# Tuning a nanobody against a bacterial DUF4325 protein

The surface this nanobody covered lies near the C-terminus of a bacterial DUF4325 domain-containing protein, where a helix runs beside a β-strand and the chain ends in a short tail.

Target sequence: MTFFALKEFGSVLTGREYGKTIYGTLAEKLVHPAGLDFEGVESMGSSFGDEIVIPIARDQGNKIVVRNANQVITSCLMDIAEENQISIEIELRH

Starting nanobody: QVQLQESGGGLVQPGGSLRLSCAASGRSVSSYDMSWFRQAPGKEREFVAVAISSGLIKFYADSVQGRFTVSRDDAKNTVYLQMNSLKPEDTAVYYCAIFESFLRRDEPLYWGQGTQVTVSA

Co-folded model of the target and the binder:
Amino acid sequence: MTFFALKEFGSVLTGREYGKTIYGTLAEKLVHPAGLDFEGVESMGSSFGDEIVIPIARDQGNKIVVRNANQVITSCLMDIAEENQISIEIELRH
Amino acid sequence: QVQLQESGGGLVQPGGSLRLSCAASGRSVSSYDMSWFRQAPGKEREFVAVAISSGLIKFYADSVQGRFTVSRDDAKNTVYLQMNSLKPEDTAVYYCAIFESFLRRDEPLYWGQGTQVTVSA
């Protein structure tokens, strides 16, 4: 599984159009199954998250693994999962 | 009042698989977060996995991510742990536990009695 580090795009990730732009960049490099690494990311807006999480999950059976999500990110991911019927597996560090 | 009963433990070779079950009785558990913990000899009890009540969100310890799958069947009042690619370090007593809310980090409301899993050549 390949994890994409979102900190390369900022520590505060907001805006639907920015999300679309970032997804376009990632899509050229995607190898499924793909996951997201939130190390260094402090917050994420739901519209940004929608544009990243949904298309990746849809291309891999409506499931995505994430790691290093803080509580703010986790709360956002829970909303995305429920609204879009996506399964999200959150890896917790030992 | 809820009672939890684990089953499915046993002896398995490294690389093998086991499926644990935890049947709940007393009341419906559909609104609870259902989880697995384990305790190896000489170690503290540690978190393994939890399935949040919606069924869409699951948390895993990093030591088991990709090898273990937690699932729930609320119609059967049961949580499962599918364990694949087992390693000797997975040897432990596995406990089922349920939370009112895992994200609040409250203590579990109920614990099962545990089932032994032994991974040895």

Residues are numbered sequentially along each chain, without an antibody numbering scheme. All structures and binding changes here came from computer prediction, and none was measured at the bench.

The binder's L56, K58, Y60 and D62, in CDR2 and the adjoining framework, formed backbone hydrogen bonds with the target's I88, I90 and L92, pairing the chains like strands in a sheet. Nearby binder side chains rested against that strand and against the target's helix at T74, M78 and A81. Each variant was made from the running best, initially the starting nanobody, and compared with it.

## 1. I57M+F102L

The binder's I57, in CDR2, touched the target's M78, A81 and I88, while F102, in CDR3, lay against L92. With I57M+F102L applied, predicted binding was greatly reduced. No reliable complex emerged. A more flexible chain at 57 or the missing ring at 102 could have loosened the fit, but their effects could not be separated.

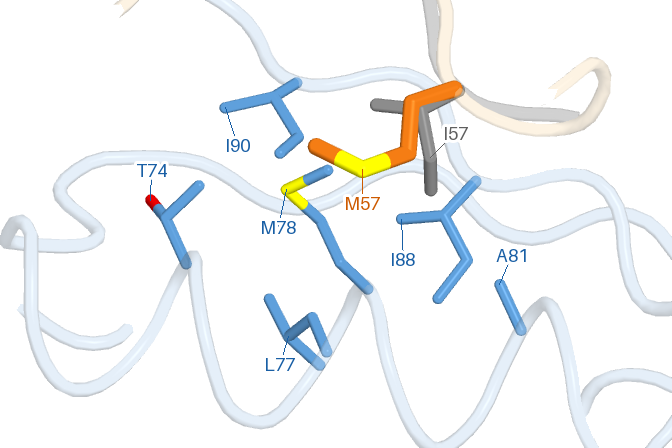
I57M laid onto the earlier pose near the target's M78, A81 and I88, with the old side chain gray, the new one orange and target residues blue. Here and below, any dashes link polar atoms that lie close in one sampled model; the text counts only contacts that most of the models share.

## 2. S54P

The binder's S54, in CDR2, only grazed the target's E82. The predicted verdict on S54P was reduced binding. Proline made no lasting target contact. So faint a lost contact explains little, but proline restricts the backbone and may have strained the approach to the paired strand.

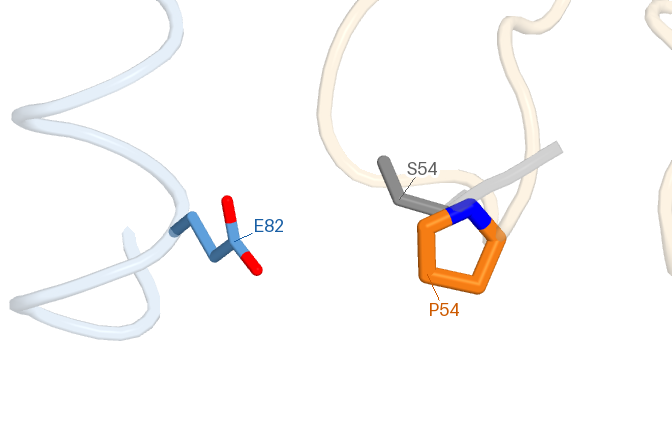
S54P beside the target's E82.

## 3. L56R+I57V

The binder's L56, in CDR2, touched the target's Q85 and shared a backbone hydrogen bond with I88; I57 contacted M78, A81 and I88. Applied to the running best, L56R+I57V strongly disfavored modelled binding. The binder found no dependable placement. Introducing a long, charged arginine was the more drastic change, though neither substitution was tested alone.

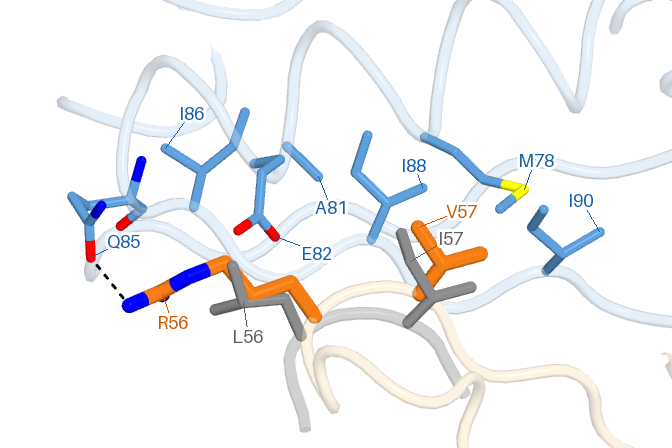
L56R+I57V near the target's M78, A81, Q85 and I88.

## 4. L56I

Here L56, with its contacts to the target's Q85 and I88, was replaced by its isomer. The L56I variant was judged a severely impaired binder in the prediction. Its position on the target was uncertain. Isoleucine is as hydrophobic as leucine but branches closer to the backbone, so shape probably mattered here.

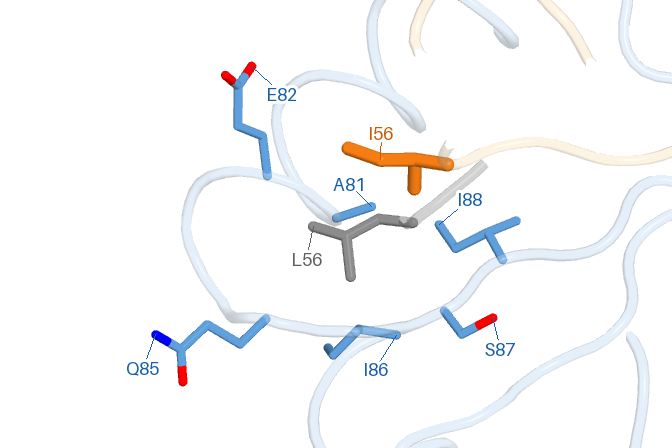
L56I near the target's A81, E82, Q85 and I88.

## 5. L103V

The binder's L103, in CDR3, leaned on M78 of the target's helix. When introduced into this binder, L103V improved predicted binding. Valine still touched M78, so the contacts alone did not explain the gain; a shorter hydrophobic side chain may have let the loop sit more comfortably. This variant became the running best.

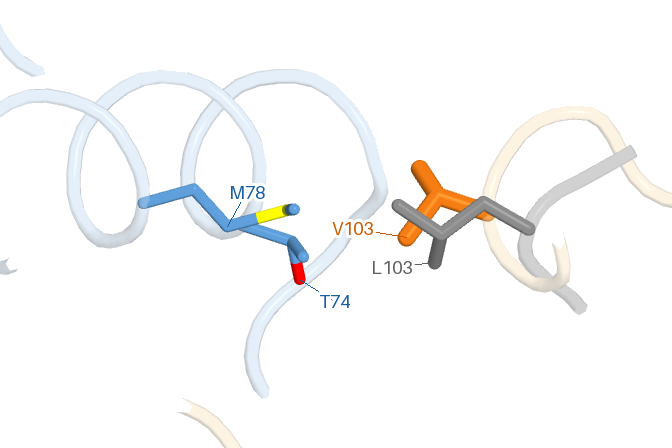
L103V beside the target's T74 and M78.

## 6. I57F

In the running best, the binder's I57 touched the target's M78 and A81. With I57F applied, binding was expected to be much weaker. Phenylalanine reached T74, L77, M78, I88 and I90, spanning helix and strand. Touching more residues did not make a better fit, perhaps because the ring crowded a groove suited to something smaller.

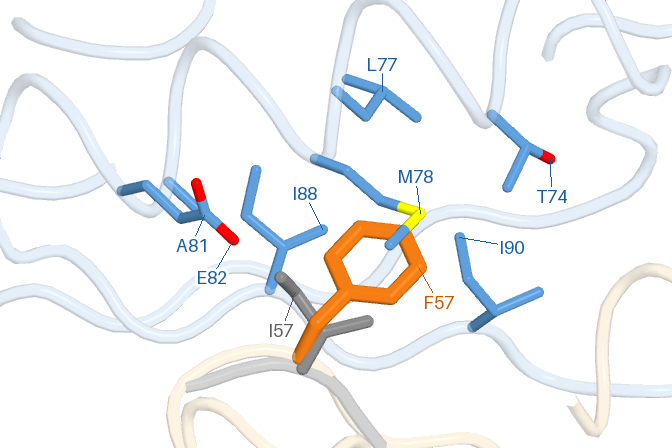
I57F among the target's T74, L77, M78, I88 and I90.

## 7. L56S+V103L

The binder's L56 now lay against the target's A81, E82 and Q85, keeping its backbone bond to I88, and V103 touched M78. The computed verdict on L56S+V103L was sharply reduced binding. No convincing arrangement was found. Restoring leucine at 103 undid an earlier gain, and small, polar serine probably also left the end of the helix uncovered.

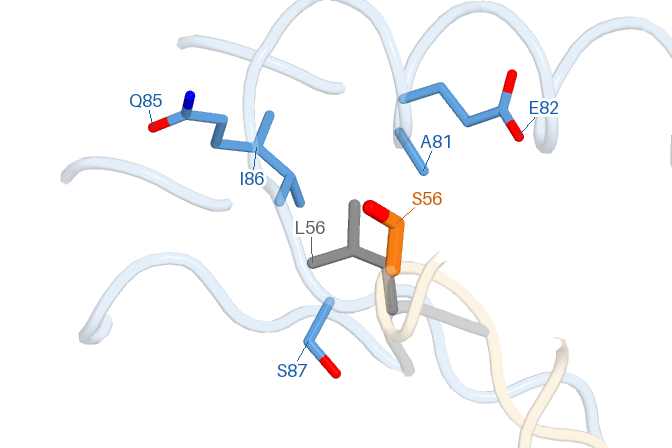
L56S near the target's A81, E82 and Q85.

## 8. S54R+F59Y

The binder's S54 brushed the target's E82, while F59, in CDR2, sat against T74, I90 and L92. Applied to the running best, S54R+F59Y heavily disfavored predicted binding. The complex was too uncertain to show whether arginine could pair with E82. Tyrosine's hydroxyl may have suited the largely nonpolar patch poorly, but this variant could not assign blame.

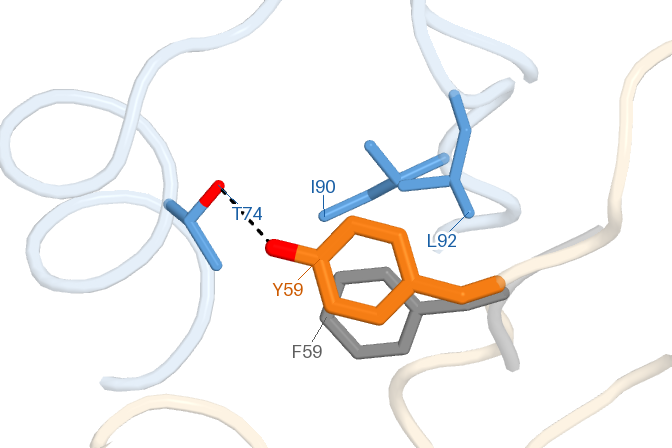
F59Y near the target's T74, I90 and L92.

## 9. L56F+F102V

The binder's L56 covered the target's A81, E82 and Q85, and F102 touched L92. The L56F+F102V variant came out as a far poorer binder in the model. F56 kept all of leucine's contacts, including the backbone bond to I88, whereas V102 no longer held on to L92. That pointed toward the shortened side chain at 102 as the likelier cause.

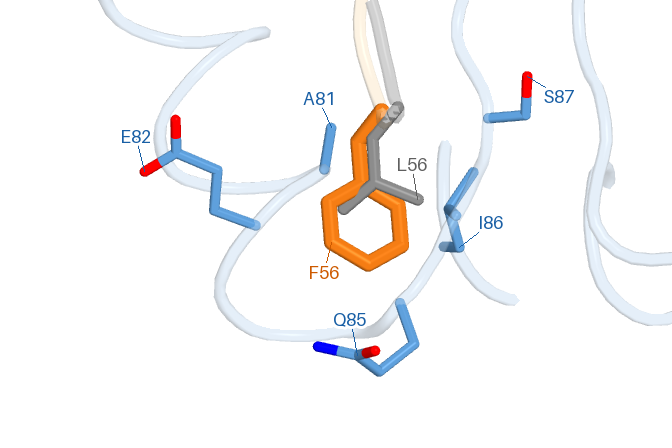
L56F near the target's A81, E82 and Q85.

## 10. F102R

The binder's F102, resting on the target's L92, was changed on its own. Introducing F102R greatly impaired predicted binding. No trustworthy pose remained. Although the target has acidic residues nearby, a flexible, charged side chain was presumably a poor replacement for a ring covering leucine.

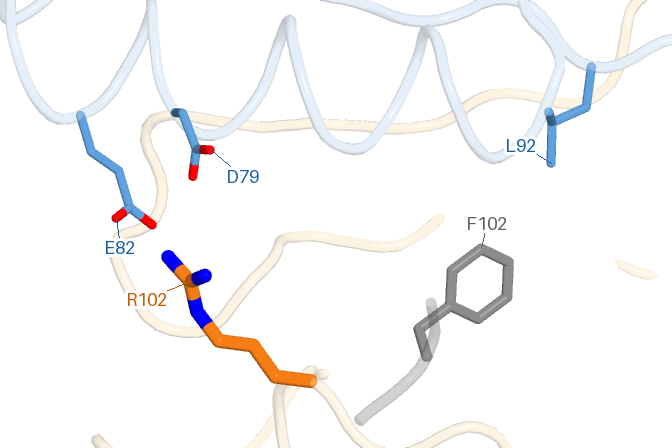
F102R laid onto the earlier pose, with the target's D79, E82 and L92.

## 11. Y32L+L56F

The binder's Y32, in CDR1, had no consistent target contact; L56 touched A81, E82 and Q85. With Y32L+L56F applied, predicted binding was enhanced. L32 also stayed clear of the target, while F56 retained those contacts and the backbone bond to I88. The broader ring may have covered the helix end better, although an indirect effect of Y32L was also possible. Both substitutions were carried forward into the running best.

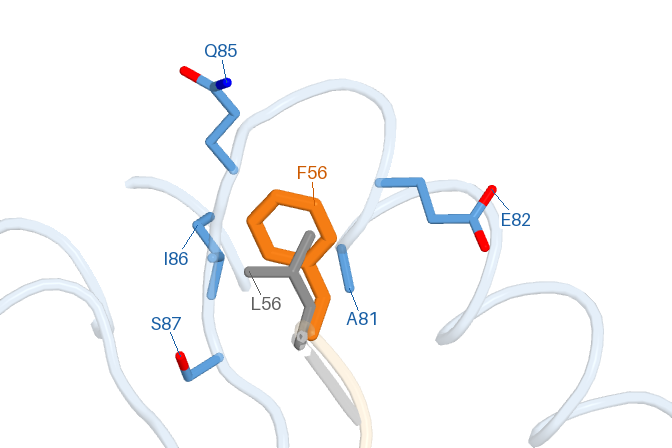
L56F against the target's A81, E82 and Q85.

## 12. K58Y+F59T

The binder's K58, in CDR2, made backbone hydrogen bonds with the target's I88 and I90, and F59 touched T74, I90 and L92. The modelled verdict on K58Y+F59T was much reduced binding. The binder could not be placed reliably. Both new residues suit β-strands, but threonine probably left much of the ring's space empty; tyrosine's share in the loss was unknown.

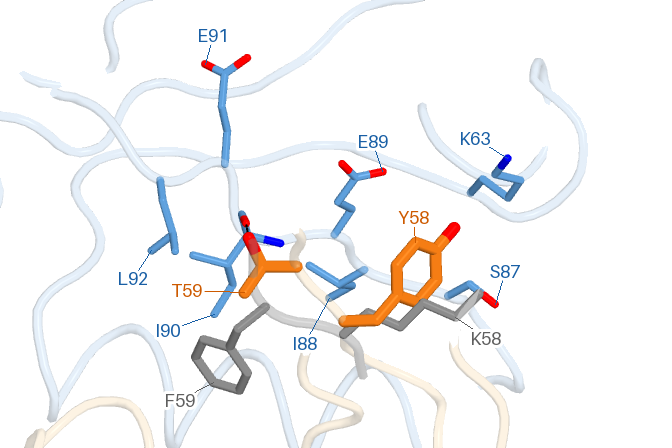
K58Y+F59T along the target's I88, E89, I90 and L92.

## 13. K58H

This variant changed only K58, which held the target's I88 and I90 through its backbone. Applied to the running best, K58H was roughly binding-neutral in the prediction. Histidine kept both backbone pairings, suggesting that they did not depend on lysine's side chain. The running best retained K58.

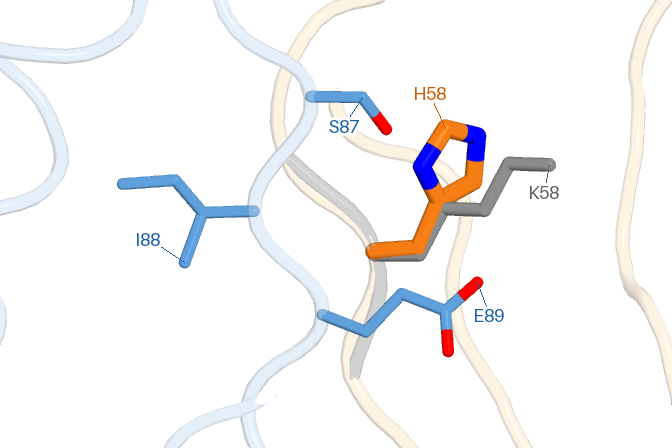
K58H beside the target's S87, I88 and E89.

## 14. S54D+K58M

By now the binder's S54 rested against the target's E82, while K58 still paired with I88 and I90. The S54D+K58M variant was predicted to be a greatly impaired binder. It yielded no credible complex. Aspartate may have been repelled by E82, and methionine removed a positive charge near E89, but neither explanation was isolated.

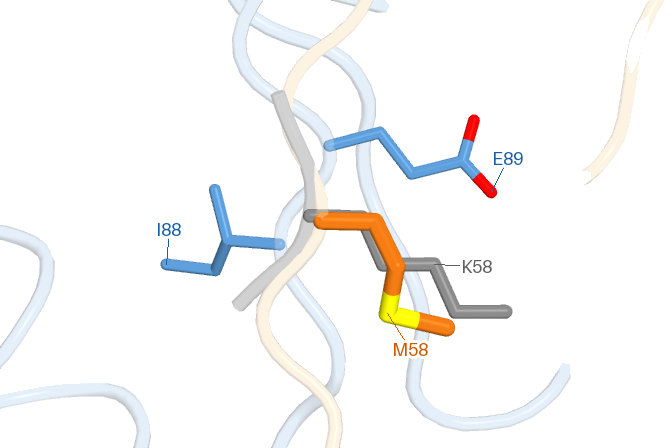
K58M laid onto the earlier pose beside the target's I88 and E89.

## 15. I57V+D106E

The binder's I57 touched the target's M78, A81 and I88; D106, in CDR3, had no persistent contact. When introduced together, I57V+D106E improved computed binding. V57 contacted M78 and I90, while E106 remained off the target. The smaller valine may have settled better between helix and strand, though E106 could have helped indirectly. Both joined the running best, which also suggested that arginine had been the trouble in variant 3.

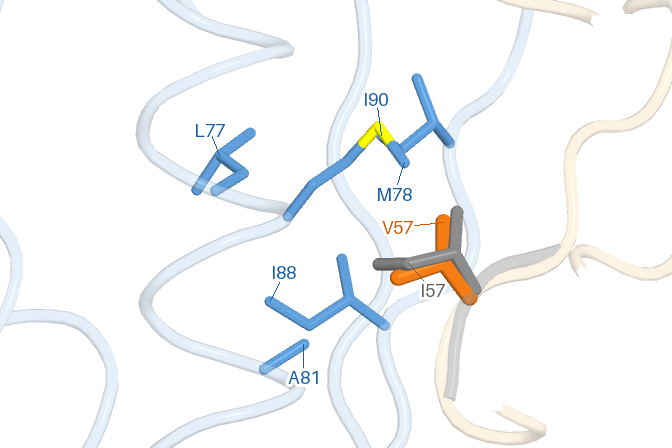
I57V among the target's M78, A81, I88 and I90.

## 16. F59D+R105S

The binder's F59 covered the target's T74, I90 and L92, and R105, in CDR3, just skimmed Q71 and L92. With F59D+R105S applied, predicted binding fell steeply. No well-defined pose was obtained. Placing a negative charge against hydrophobic side chains seemed the likelier problem, though R105S may have contributed.

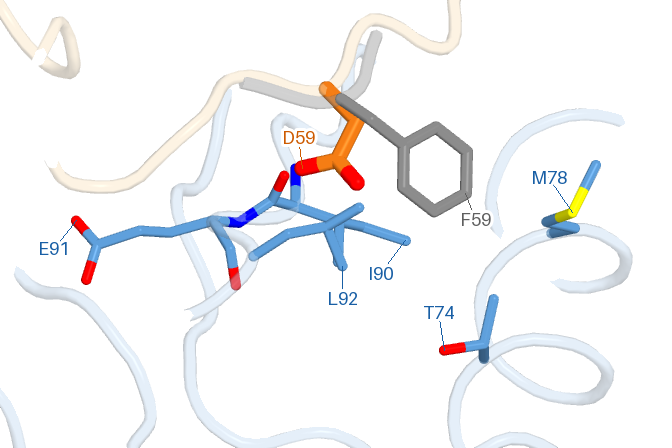
F59D laid onto the earlier pose near the target's T74, I90 and L92.

## 17. F56P

The binder's F56 lay on the target's A81, E82 and Q85 and bonded to the backbone of I88. The predicted verdict on F56P was greatly reduced binding. Proline kept no steady contact, the binder shifted, and a hydrogen bond from its V103 backbone to the target's Q71 disappeared too. Proline lacks both a broad ring face and a backbone NH, so it probably disrupted packing and strand pairing together.

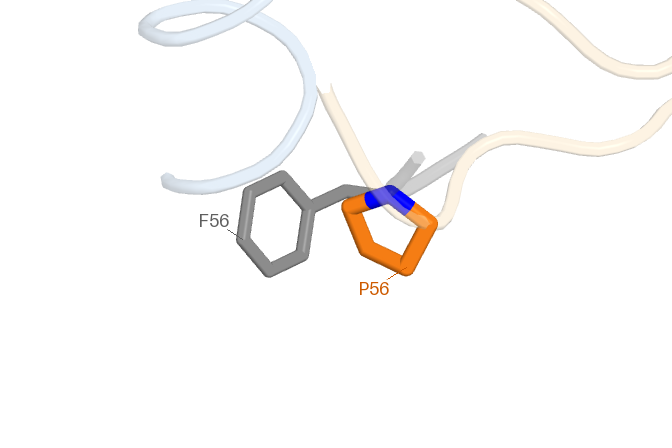
F56P, with the old binder laid onto the new pose and no target residue near enough to draw.

## 18. F59Y

The binder's F59, touching the target's T74, I90 and L92, gained a hydroxyl group. Applied to the running best, F59Y strongly disfavored predicted binding. Tyrosine kept I90 and L92 but lost T74. The site apparently had little room, or no suitable partner, for the hydroxyl, which could also account for variant 8.

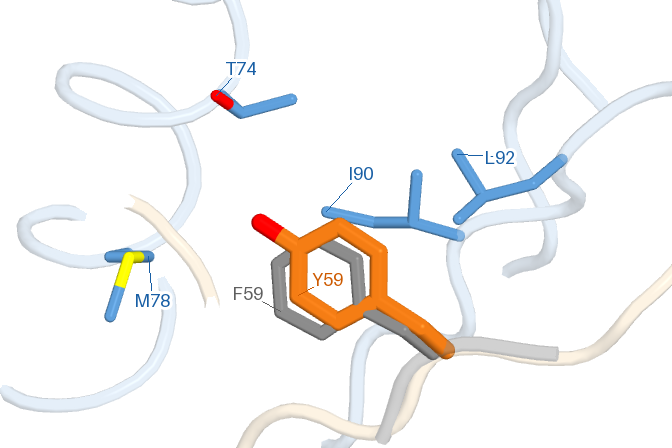
F59Y near the target's T74, M78, I90 and L92.

## What this target wants from a binder

The best design overall was variant 15, carrying Y32L+L56F+I57V+L103V+D106E. Its interface was modelled with confidence, and its predicted binding was far better than the starting nanobody's.

Final nanobody: QVQLQESGGGLVQPGGSLRLSCAASGRSVSSLDMSWFRQAPGKEREFVAVAISSGFVKFYADSVQGRFTVSRDDAKNTVYLQMNSLKPEDTAVYYCAIFESFVRREEPLYWGQGTQVTVSA

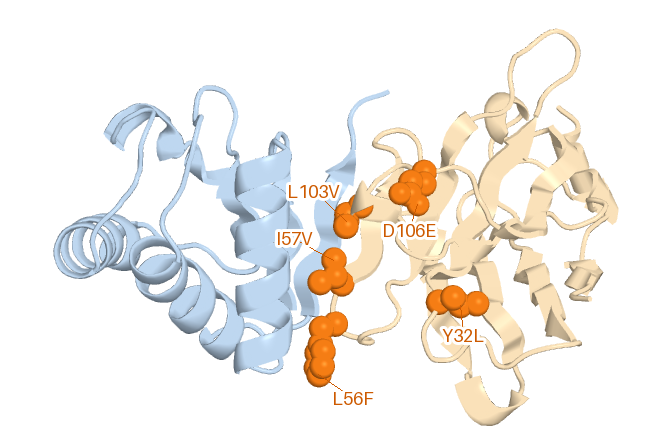
The final complex, with the target pale blue, the binder pale orange and side chains that differ from the start as orange spheres.

The predictions favor an intact strand pairing between binder positions 56, 58, 60 and 62 and the target's I88, I90 and L92. Framework contacts completed that edge: the binder's F47 touched L92, Q65 hydrogen-bonded to E89, and E46 and D62 bonded to H94. These framework residues were never varied, so their importance was untested.

Around the strand, the predictions favor hydrophobic side chains of particular shapes. Binder position 56 suited phenylalanine or leucine over the target's A81, E82 and Q85. Position 57 suited compact valine or isoleucine beside M78, and position 103 preferred valine to leucine against the same residue. Phenylalanine fared best at 59, over T74, I90 and L92, and at 102, against L92. Position 58 accepted lysine or histidine. The gains involving F56 and V57 were shared with L32 and E106, respectively, so only V103 earned individual credit.

The predictions argue against proline at 54 or 56, isoleucine at 56, phenylalanine at 57, tyrosine at 59 and arginine at 102. Paired substitutions suggest, less firmly, avoiding small polar or charged residues at 56 and 59, smaller side chains at 102, and an acid at 54 facing the target's E82.